# Designing an antibody Fv against a Brevundimonas DUF6894 domain-containing protein

Target (residues written without a prefix): MPRFFFDISSDRAIRDDEGEDLADTETARDVAIRIAAELLPVHTRQLAQTGRVAIIVRDENGEIIHELECRLTTRSPGAGRH

Starting Fv (heavy chain H: and light chain L:, each numbered sequentially): VH: QVQLQESGPGLVKPSETLSLTCTVSGFSVSGSSWHWVRQAPGKGLEWLGVIKSGGRTSYNTPFTSRLTISVDTSKNQFSLKLSSVTAADTAVYYCARRKFFNGIHWGQGTLVTVSS VL: EIVLTQSPDFQSVTPKEKVTITCRASQSVEFMLHWYQQKPDQSPKLLIKHASVLASGIPSRFSGSGSGTDFTLTINSLEAEDAATYYCQQKEKGQVTFGQGTKLEIK

Modelled complex:
């Protein structure tokens, strides 16, 4: 089975040096979605500050297979009424 | 379901080599990172090292001169060798697999006693 | 080397009480701090991953908090089955370390 690595990218990069064997690239994307869902509550400060947290999926050769980007966009309705 | 079972001699003489094997069921040993952790009686957990895919290893610093971790893909096993043992190496030895979603998956542990 | 220091080493506890255990890292580990429970004669069991994420099948009375160097494991209404030794664990630069352990016993 191919191996994939799941890095977390925000203000700093947290690199996955162990990886996991998964059936294919679609399974790796589904895993990245699950990781993002688990980690978003932990990264609320980074989301508020930078508006971005990403999960980077790499293969055994270091090639980026997927980039799952979690963006926060907020609007303050009262502030924009002119 | 991945299952891990430690095996090896329960008694090792001082100055000899402690040798343990972890048999992996439900998953290929060649595709993951495999850890050894030990626990002396009444003491805490002590990480020994890891063998990653591709055969790269990282060892806890005090063990770098005595520790070898290896993989046997034909038997679906990974192994620990700790040379020049003393009574201080008496412990329960755990093999383990790290899963990034569910944390570390531990074997049952096996007691190894170092005694004359 | 990152040293994890737990407090207290030992605590005698009463059922239904709130129990707090701390883990301090000698250097920042951000949120990459995990908690394990070990009952006598058993393998360790994962409780909390990534400082605050409850592991599958773990009762909601367990919670974790903190980031950087200071982390807390909380049991919000202790049950008798929670008598165990608790360990924090980190991995940085390919090195894994555990805290020295915190033993909880029932009064």
């Amino acid at each position: 089975m191919p191996r994939f690595f799941f890095d977390i990218s925000s203000d700093r990069a947290i690199r996955d040096d162990e990886g996991e064997d998964l059936a294919d690239t679609e399974t790796a994307r589904d895993v990245a979605i699950r990781i993002a869902a688990e980690l978003l509550p932990v990264h609320t400060r980074q989301l508020a500050q930078t508006g971005r947290v990403a999960i980077i999926v790499r293969d055994e050769n270091g090639e980026i297979i997927h980039e799952l980007e979690c963006r926060l966009t907020t609007r303050s309705p009262g502030a924009g009424r002119h | 379901q991945v299952q891990l079972q430690e095996s090896g001699p329960g008694l090792v003489k001082p100055s000899e080599t402690l040798s343990l094997t972890c048999t992996v069921s439900g998953f290929s040993v060649s595709g993951s990172s495999w850890h050894w952790v030990r626990q002396a009686p009444g003491k805490g957990l002590e990480w020994l090292g890891v063998i990653k895919s591709g055969g790269r290893t990282s060892y806890n610093t005090p063990f770098t001169s005595r520790l070898t971790i290896s993989v046997d893909t034909s038997k679906n096993q990974f192994s620990l060798k700790l040379s020049s043992v003393t009574a201080a190496d008496t412990a329960v030895y755990y093999c383990a697999r790290r899963k990034f979603f569910n944390g570390i998956h531990w074997g049952q542990g096996t007691l190894v006693t170092v005694s004359s | 080397e990152i040293v994890l220091t737990q407090s207290p080493d030992f605590q005698s506890v009463t059922p239904k009480e709130k129990v707090t255990i701390t883990c301090r890292a000698s250097q920042s580990v951000e949120f990459m701090l995990h908690w394990y429970q070990q009952k006598p004669d058993q393998s360790p069991k994962l409780l909390i991953k990534h400082a605050s994420v409850l592991a599958s099948g773990i009762p909601s009375r367990f919670s974790g908090s903190g980031s950087g160097t200071d982390f807390t494991l909380t049991i919000n209404s202790l049950e008798a089955e929670d008598a165990a030794t608790y360990y924090c664990q980190q991995k940085e630069k390919g090195q894994v370390t555990f805290g020295q352990g915190t033993k909880l016993e029932i009064k």

All structures, and all verdicts on whether a swap raises, lowers or preserves binding, are computed rather than measured.

## The light chain at Leu39 and Val42

Is the Fv a worse binder with tyrosine in place of L:His50 and alanine in place of L:Ser52?

No, it is predicted to bind better. Tyrosine keeps histidine's contact with the target's Leu39, while alanine rests against Val42, which serine only grazed. L:Glu92 also gains a salt bridge to Arg12. Less polar side chains may suit this hydrophobic helical patch, though neither swap is tested alone. This variant becomes the parent sequence, on which further swaps are made.

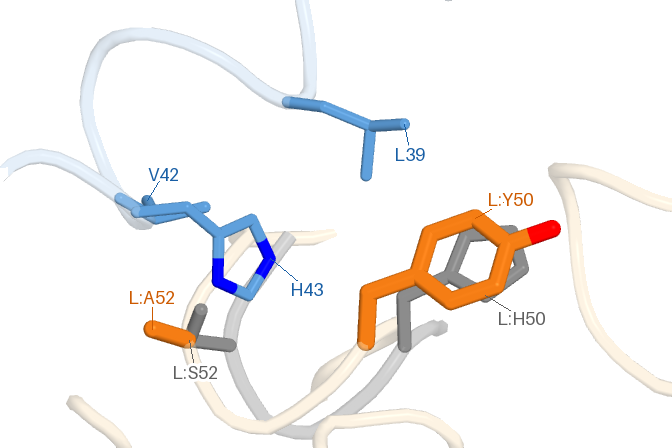
The swaps to L:Tyr50 and L:Ala52, with old side chains gray, new ones orange and the target's Leu39, Val42 and His43 blue. Each close-up shows one of several predicted models, with close polar atoms joined by dashes; the discussion ignores those that don't recur across predictions.

## Around Arg3 and the acidic loop

With histidine in place of H:Phe27, asparagine in place of H:Lys52 and tyrosine in place of H:Ser53, where does the variant land?

Below the parent sequence, by prediction. Asparagine gives up lysine's salt bridge to Asp17, and histidine loses a faint touch on Glu20. Tyrosine lies against Arg3 and Phe5 but lacks serine's hydrogen bonds to Arg3 and Asp21. The lost polar bonds probably outweigh the added packing.

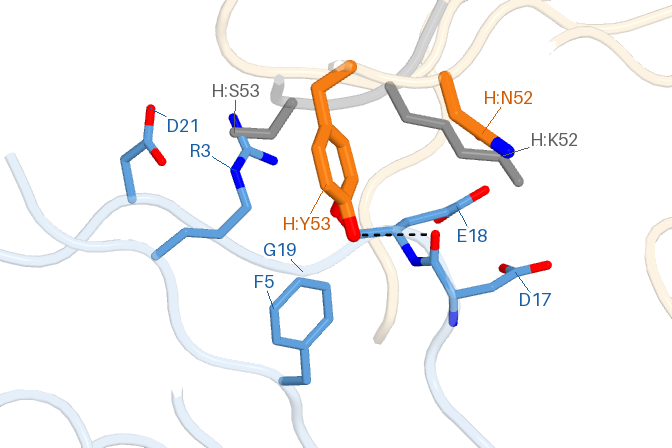
The swaps to H:Tyr53 and H:Asn52, with Arg3, Phe5, Asp17 and Asp21.

Could glutamine in place of H:Arg98 and tryptophan in place of H:Phe100 weaken the interaction?

Yes, weakening is expected. Tryptophan reaches Ile8, but neutral glutamine cannot keep arginine's salt bridge to Glu18, and H:Arg97 loses its own to Glu20. The acidic loop may be left short of partners.

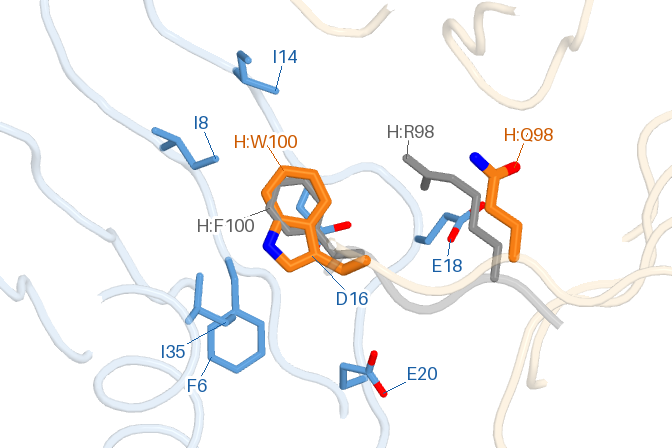
The swaps to H:Trp100 and H:Gln98, with Ile8, Glu18 and Glu20.

Do we lose affinity with arginine in place of H:Ser33, lysine in place of H:Phe100 and arginine in place of L:Lys91?

Yes, predicted affinity falls sharply. The complex cannot be modelled reliably, so the new contacts are unknown. H:Ser33 and L:Lys91 both sit against Glu18 in the parent sequence, making crowding one possible cause.

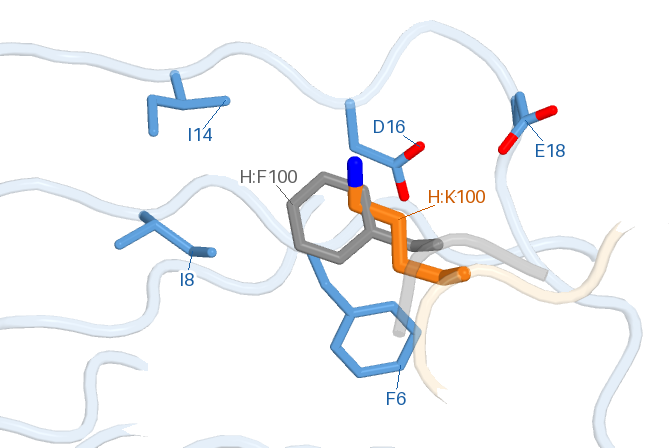
The swap to H:Lys100, with Phe6, Asp16 and Glu18.

Do phenylalanine in place of L:Tyr50 and arginine in place of L:Lys91 compromise binding?

Yes, computed binding suffers. The ring still meets Leu39 and adds a backbone hydrogen bond to His43, while arginine keeps the salt bridges to Asp17 and Glu18. Although H:Lys52 slips off Glu18, the contacts do not clearly explain the drop.

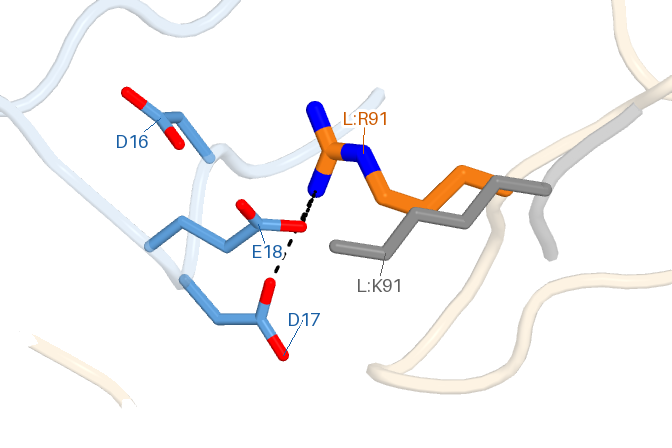
The swap to L:Arg91, with Asp16, Asp17 and Glu18.

## Glu38 and the edges of the interface

Is the Fv a worse binder with asparagine in place of H:His35, glycine in place of H:Arg56 and glutamate in place of H:Phe100?

Yes, it is predicted to bind worse. Glutamate brings a negative charge near Glu38, which probably repels it. Asparagine loses histidine's marginal contact with Glu18, and H:56 has no lasting contact either way.

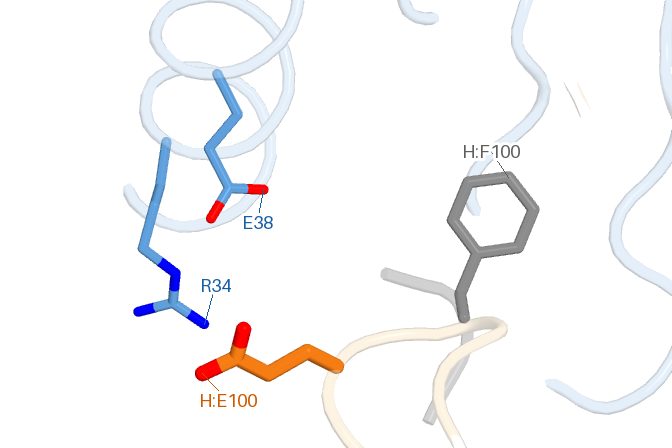
The swap to H:Glu100, with Arg34 and Glu38, and the old binder laid onto the new pose.

Where does a variant land with aspartate in place of L:Glu30, threonine in place of L:Val53 and serine in place of L:Lys91?

It is computed to fall below the parent sequence. Serine forfeits the salt bridges to Asp17 and Glu18. The shorter aspartate loses the bridge to Arg12 and sits near the like-charged Asp11. Threonine trades packing against Val42 for a hydrogen bond to Glu38's backbone. Lost charge pairing is a plausible cause.

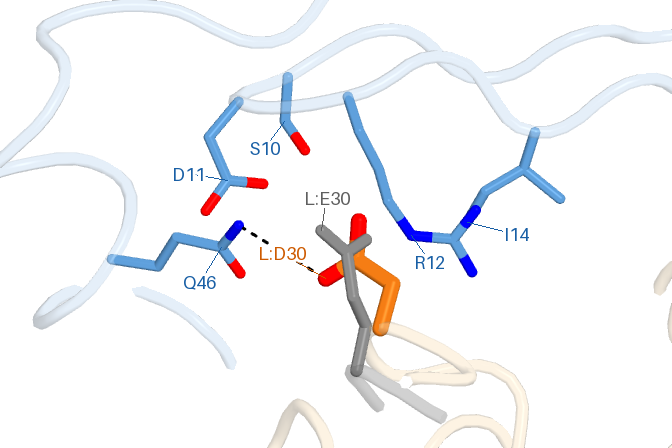
The swap to L:Asp30, with Ser10, Asp11, Arg12 and Ile14.

Could proline in place of H:Ser28, lysine in place of H:Gly54 and threonine in place of L:Val96 weaken the interaction?

That is unlikely, as they are predicted to strengthen it. None of the new residues holds a contact with the target. Elsewhere, H:Phe101 and L:Val53 settle against Glu38 while H:Ser53 releases Arg3, so the contacts offer no clear explanation. All three swaps enter the parent sequence.

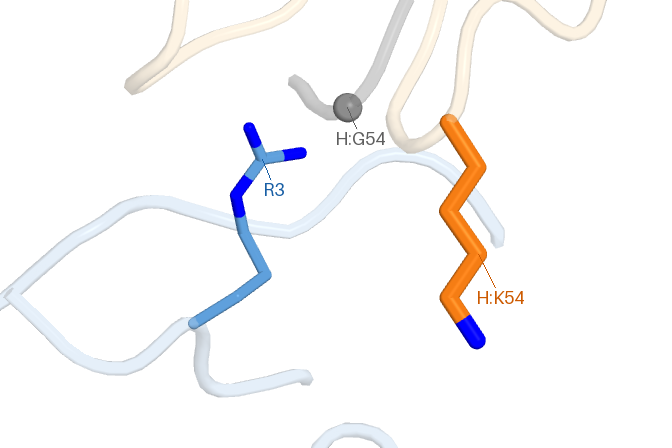
The swap to H:Lys54, with Arg3.

## The loops facing Glu18, Asp21 and Arg12

Do we lose affinity with serine in place of H:Gly31, histidine in place of H:Arg98 and proline in place of H:Ile104?

Yes, modelled affinity drops steeply. Histidine replaces the Glu18 salt bridge with a hydrogen bond. In CDR-H1, the backbone at H:31 bonds to Arg3 instead of Asp21, and H:Ser32 lets go of Glu20. Proline makes no lasting contact but might distort CDR-H3.

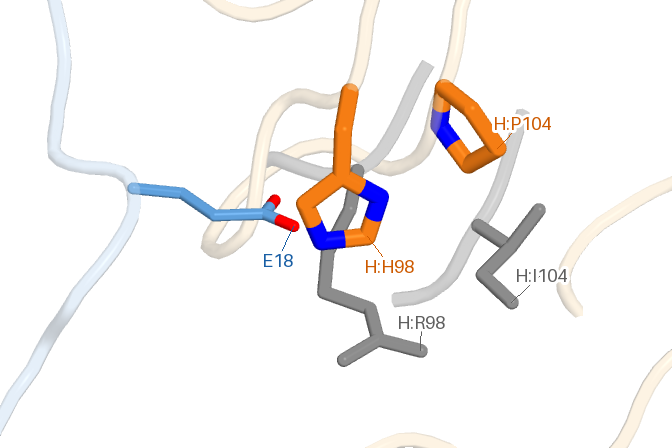
The swaps to H:His98 and H:Pro104, with Glu18.

Do serine in place of H:Gly31, histidine in place of H:Arg98 and phenylalanine in place of H:Asn102 compromise binding?

Yes, severely, by prediction. Phenylalanine finds Arg34, but serine only brushes Asp21 and histidine hardly reaches Glu18. H:Ser30, H:Ser32 and H:His35 all lose hydrogen bonds, suggesting a poorly seated heavy chain.

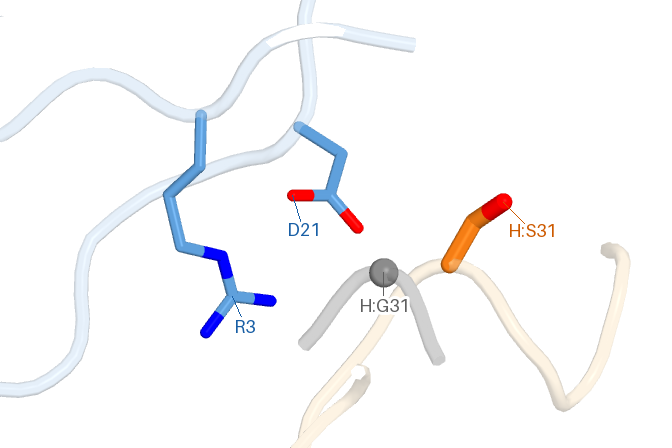
The swap to H:Ser31, with Arg3 and Asp21.

Is the Fv a worse binder with leucine in place of H:Lys52, aspartate in place of L:Glu30 and isoleucine in place of L:Phe31?

Yes, weaker binding is expected. The first two swaps remove salt bridges to Asp17 and Arg12. Isoleucine touches only His43, whereas the broader ring also covered Ile8, Leu39 and Gln46. Any of these losses could contribute.

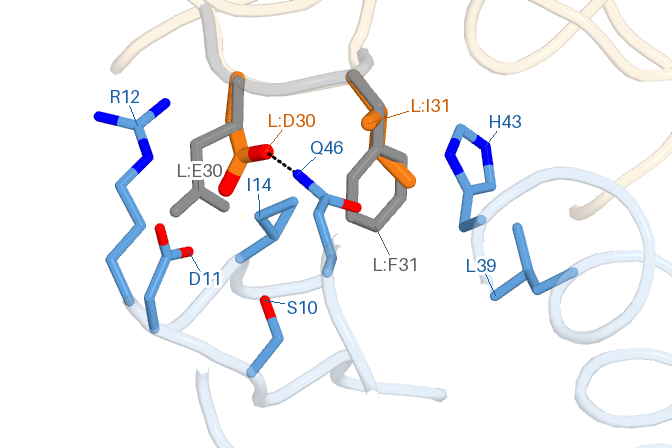
The swaps to L:Asp30 and L:Ile31, with Asp11, Arg12, Leu39, His43 and Gln46.

With leucine in place of H:Gly31, tyrosine in place of H:Ser32 and serine in place of H:Arg98, where does the variant land?

Its predicted place is far below the parent sequence. The hydrogen bonds from H:31 to Asp21 and from H:32 to Glu20 vanish, as does arginine's bridge to Glu18. Bulky residues may keep CDR-H1 from approaching the acidic loop.

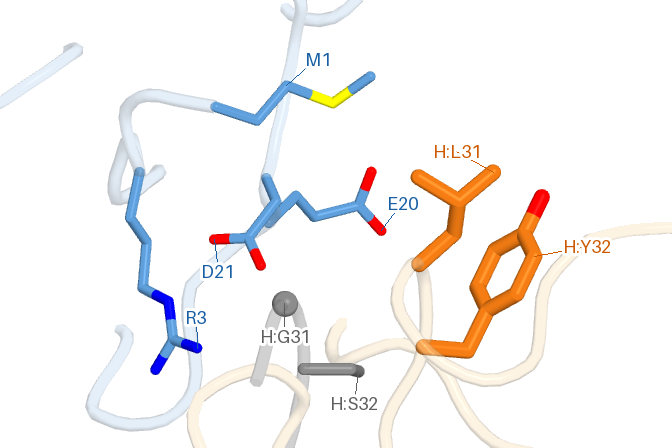
The swaps to H:Tyr32 and H:Leu31, with Arg3, Glu20 and Asp21.

Could asparagine in place of H:Arg98 and aspartate in place of L:Glu30 weaken the interaction?

Yes, the computed weakening is large. Each chain gives up a salt bridge, the heavy to Glu18 and the light to Arg12. Aspartate's new contacts with Ile14 and Gln46 apparently do not compensate.

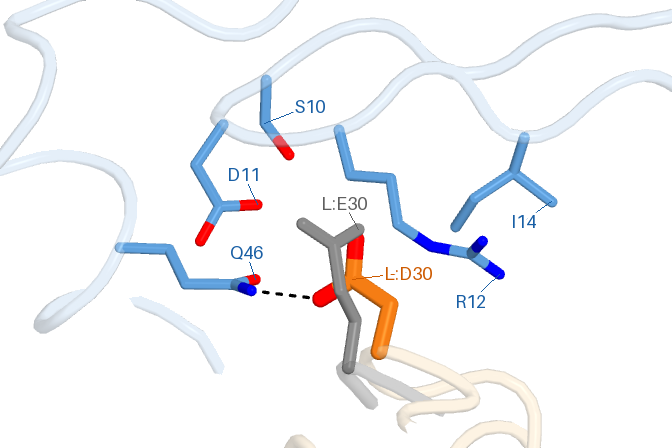
The swap to L:Asp30, with Asp11, Arg12, Ile14 and Gln46.

Do we lose affinity with glutamine in place of H:Ser53, asparagine in place of H:Arg98 and valine in place of H:Phe100?

Yes, predicted affinity falls. Glutamine hydrogen-bonds to Glu60 and asparagine to Glu18, but the salt bridges from H:98 to Glu18 and from H:Arg97 to Glu20 disappear. Valine also lacks the ring's packing against Phe6, Glu20 and Val31, probably adding to the cost.

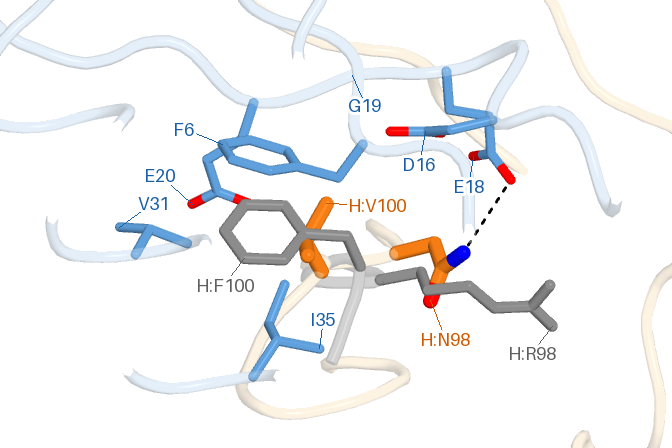
The swaps to H:Val100 and H:Asn98, with Phe6, Glu18, Glu20 and Val31.

Do leucine in place of H:Phe27 and tyrosine in place of H:Arg98 compromise binding?

Yes, modelled binding is weaker. Tyrosine leans on Glu18 without pairing with its charge, and leucine loses glancing contacts with Glu20 and Asp21. CDR-H1's hydrogen bonds to those two residues also go, which may matter as much.

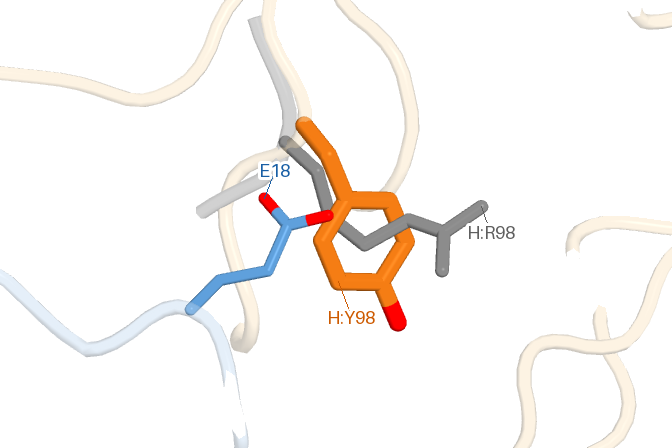
The swap to H:Tyr98, with Glu18.

Is the Fv a worse binder with serine in place of H:Gly31, histidine in place of H:Arg98 and leucine in place of H:Gly103?

No, it is predicted to bind better, and it becomes the parent sequence. Serine hydrogen-bonds to Asp21, as glycine's backbone did. Histidine rests on Glu18 without a salt bridge, H:Phe100 gains a backbone bond to Glu20, and H:Phe101 moves from Glu38 to Phe6.

The same serine and histidine fare far worse alongside H:Pro104 or H:Phe102, so the accompanying swap separates these variants. Leucine has no lasting target contact and may act by shaping CDR-H3.

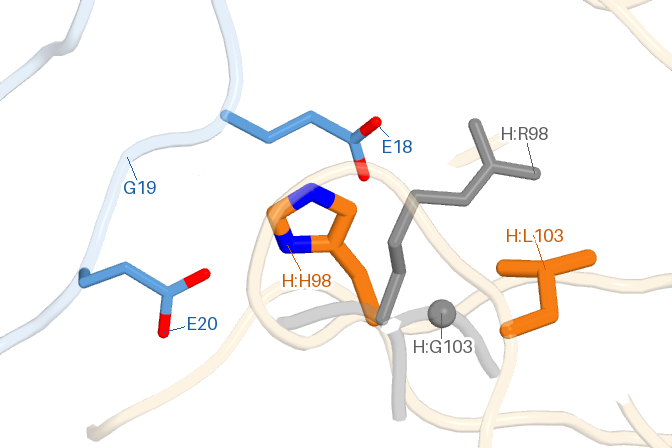
The swaps to H:His98 and H:Leu103, with Glu18, Gly19 and Glu20.

## Asp17 and the patch around Leu39

Where does a variant land with asparagine in place of H:Lys52 and methionine in place of both L:Phe31 and L:Tyr50?

It is predicted to be roughly on par with the parent sequence, which stays unchanged. The flexible, hydrophobic methionines preserve the rings' contacts with Ile8, Leu39 and His43. Asparagine loses the Asp17 salt bridge, perhaps offset by new hydrogen bonds from H:Ser33 to Glu18 and from H:Ser53 to Asp21.

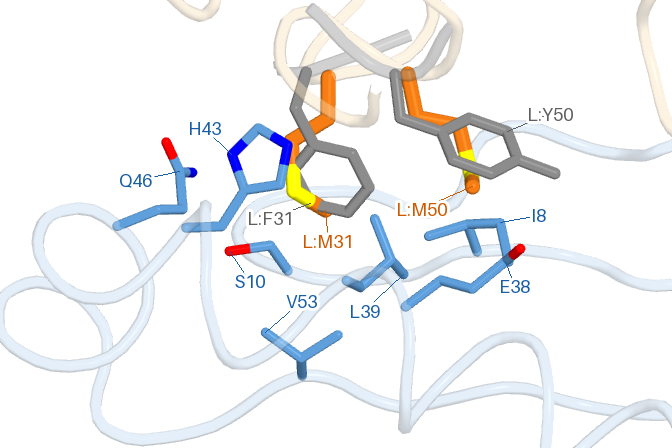
The swaps to L:Met31 and L:Met50, with Ile8, Leu39, His43 and Gln46.

## The whole interface

The best design, predicted to be far better than the start and modelled with a confident interface, carries L:Tyr50, L:Ala52, L:Thr96, H:Pro28, H:Ser31, H:Lys54, H:His98 and H:Leu103.

Its sequence: VH: QVQLQESGPGLVKPSETLSLTCTVSGFPVSSSSWHWVRQAPGKGLEWLGVIKSKGRTSYNTPFTSRLTISVDTSKNQFSLKLSSVTAADTAVYYCARHKFFNLIHWGQGTLVTVSS VL: EIVLTQSPDFQSVTPKEKVTITCRASQSVEFMLHWYQQKPDQSPKLLIKYAAVLASGIPSRFSGSGSGTDFTLTINSLEAEDAATYYCQQKEKGQTTFGQGTKLEIK

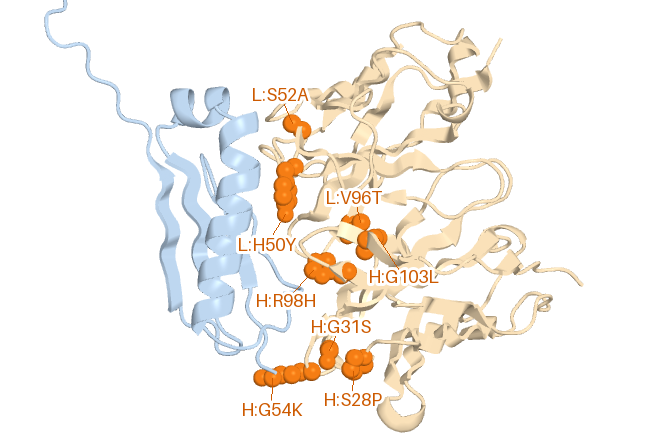
The final complex, with the target pale blue, the binder pale orange and side chains that differ from the start as orange spheres.

At the target's Asp17 and Glu18, the predictions favor lysine at L:91, supported by H:Ser33, H:His35 and H:Lys52, though the last is replaceable in one combination. H:98 does best as arginine or, alongside H:Ser31 and H:Leu103, as histidine. Small residues at H:30 to H:32 suit the approach to Arg3, Glu20 and Asp21.

On the hydrophobic surfaces, the predictions favor phenylalanines at H:100 and H:101 near Val31, Phe6 and Ile8. Around Leu39 and Val42 they favor L:Phe31 and L:Tyr50, or possibly methionines, with alanine at L:52. Glutamates at L:30 and L:92 face Arg12, and L:Lys49 pairs with Glu38.

They argue against aspartate at L:30, charge at H:100, bulk at H:31 and H:32, phenylalanine at H:102, proline at H:104 and replacing L:Lys91. Because every swap comes with others, each of these preferences remains an inference.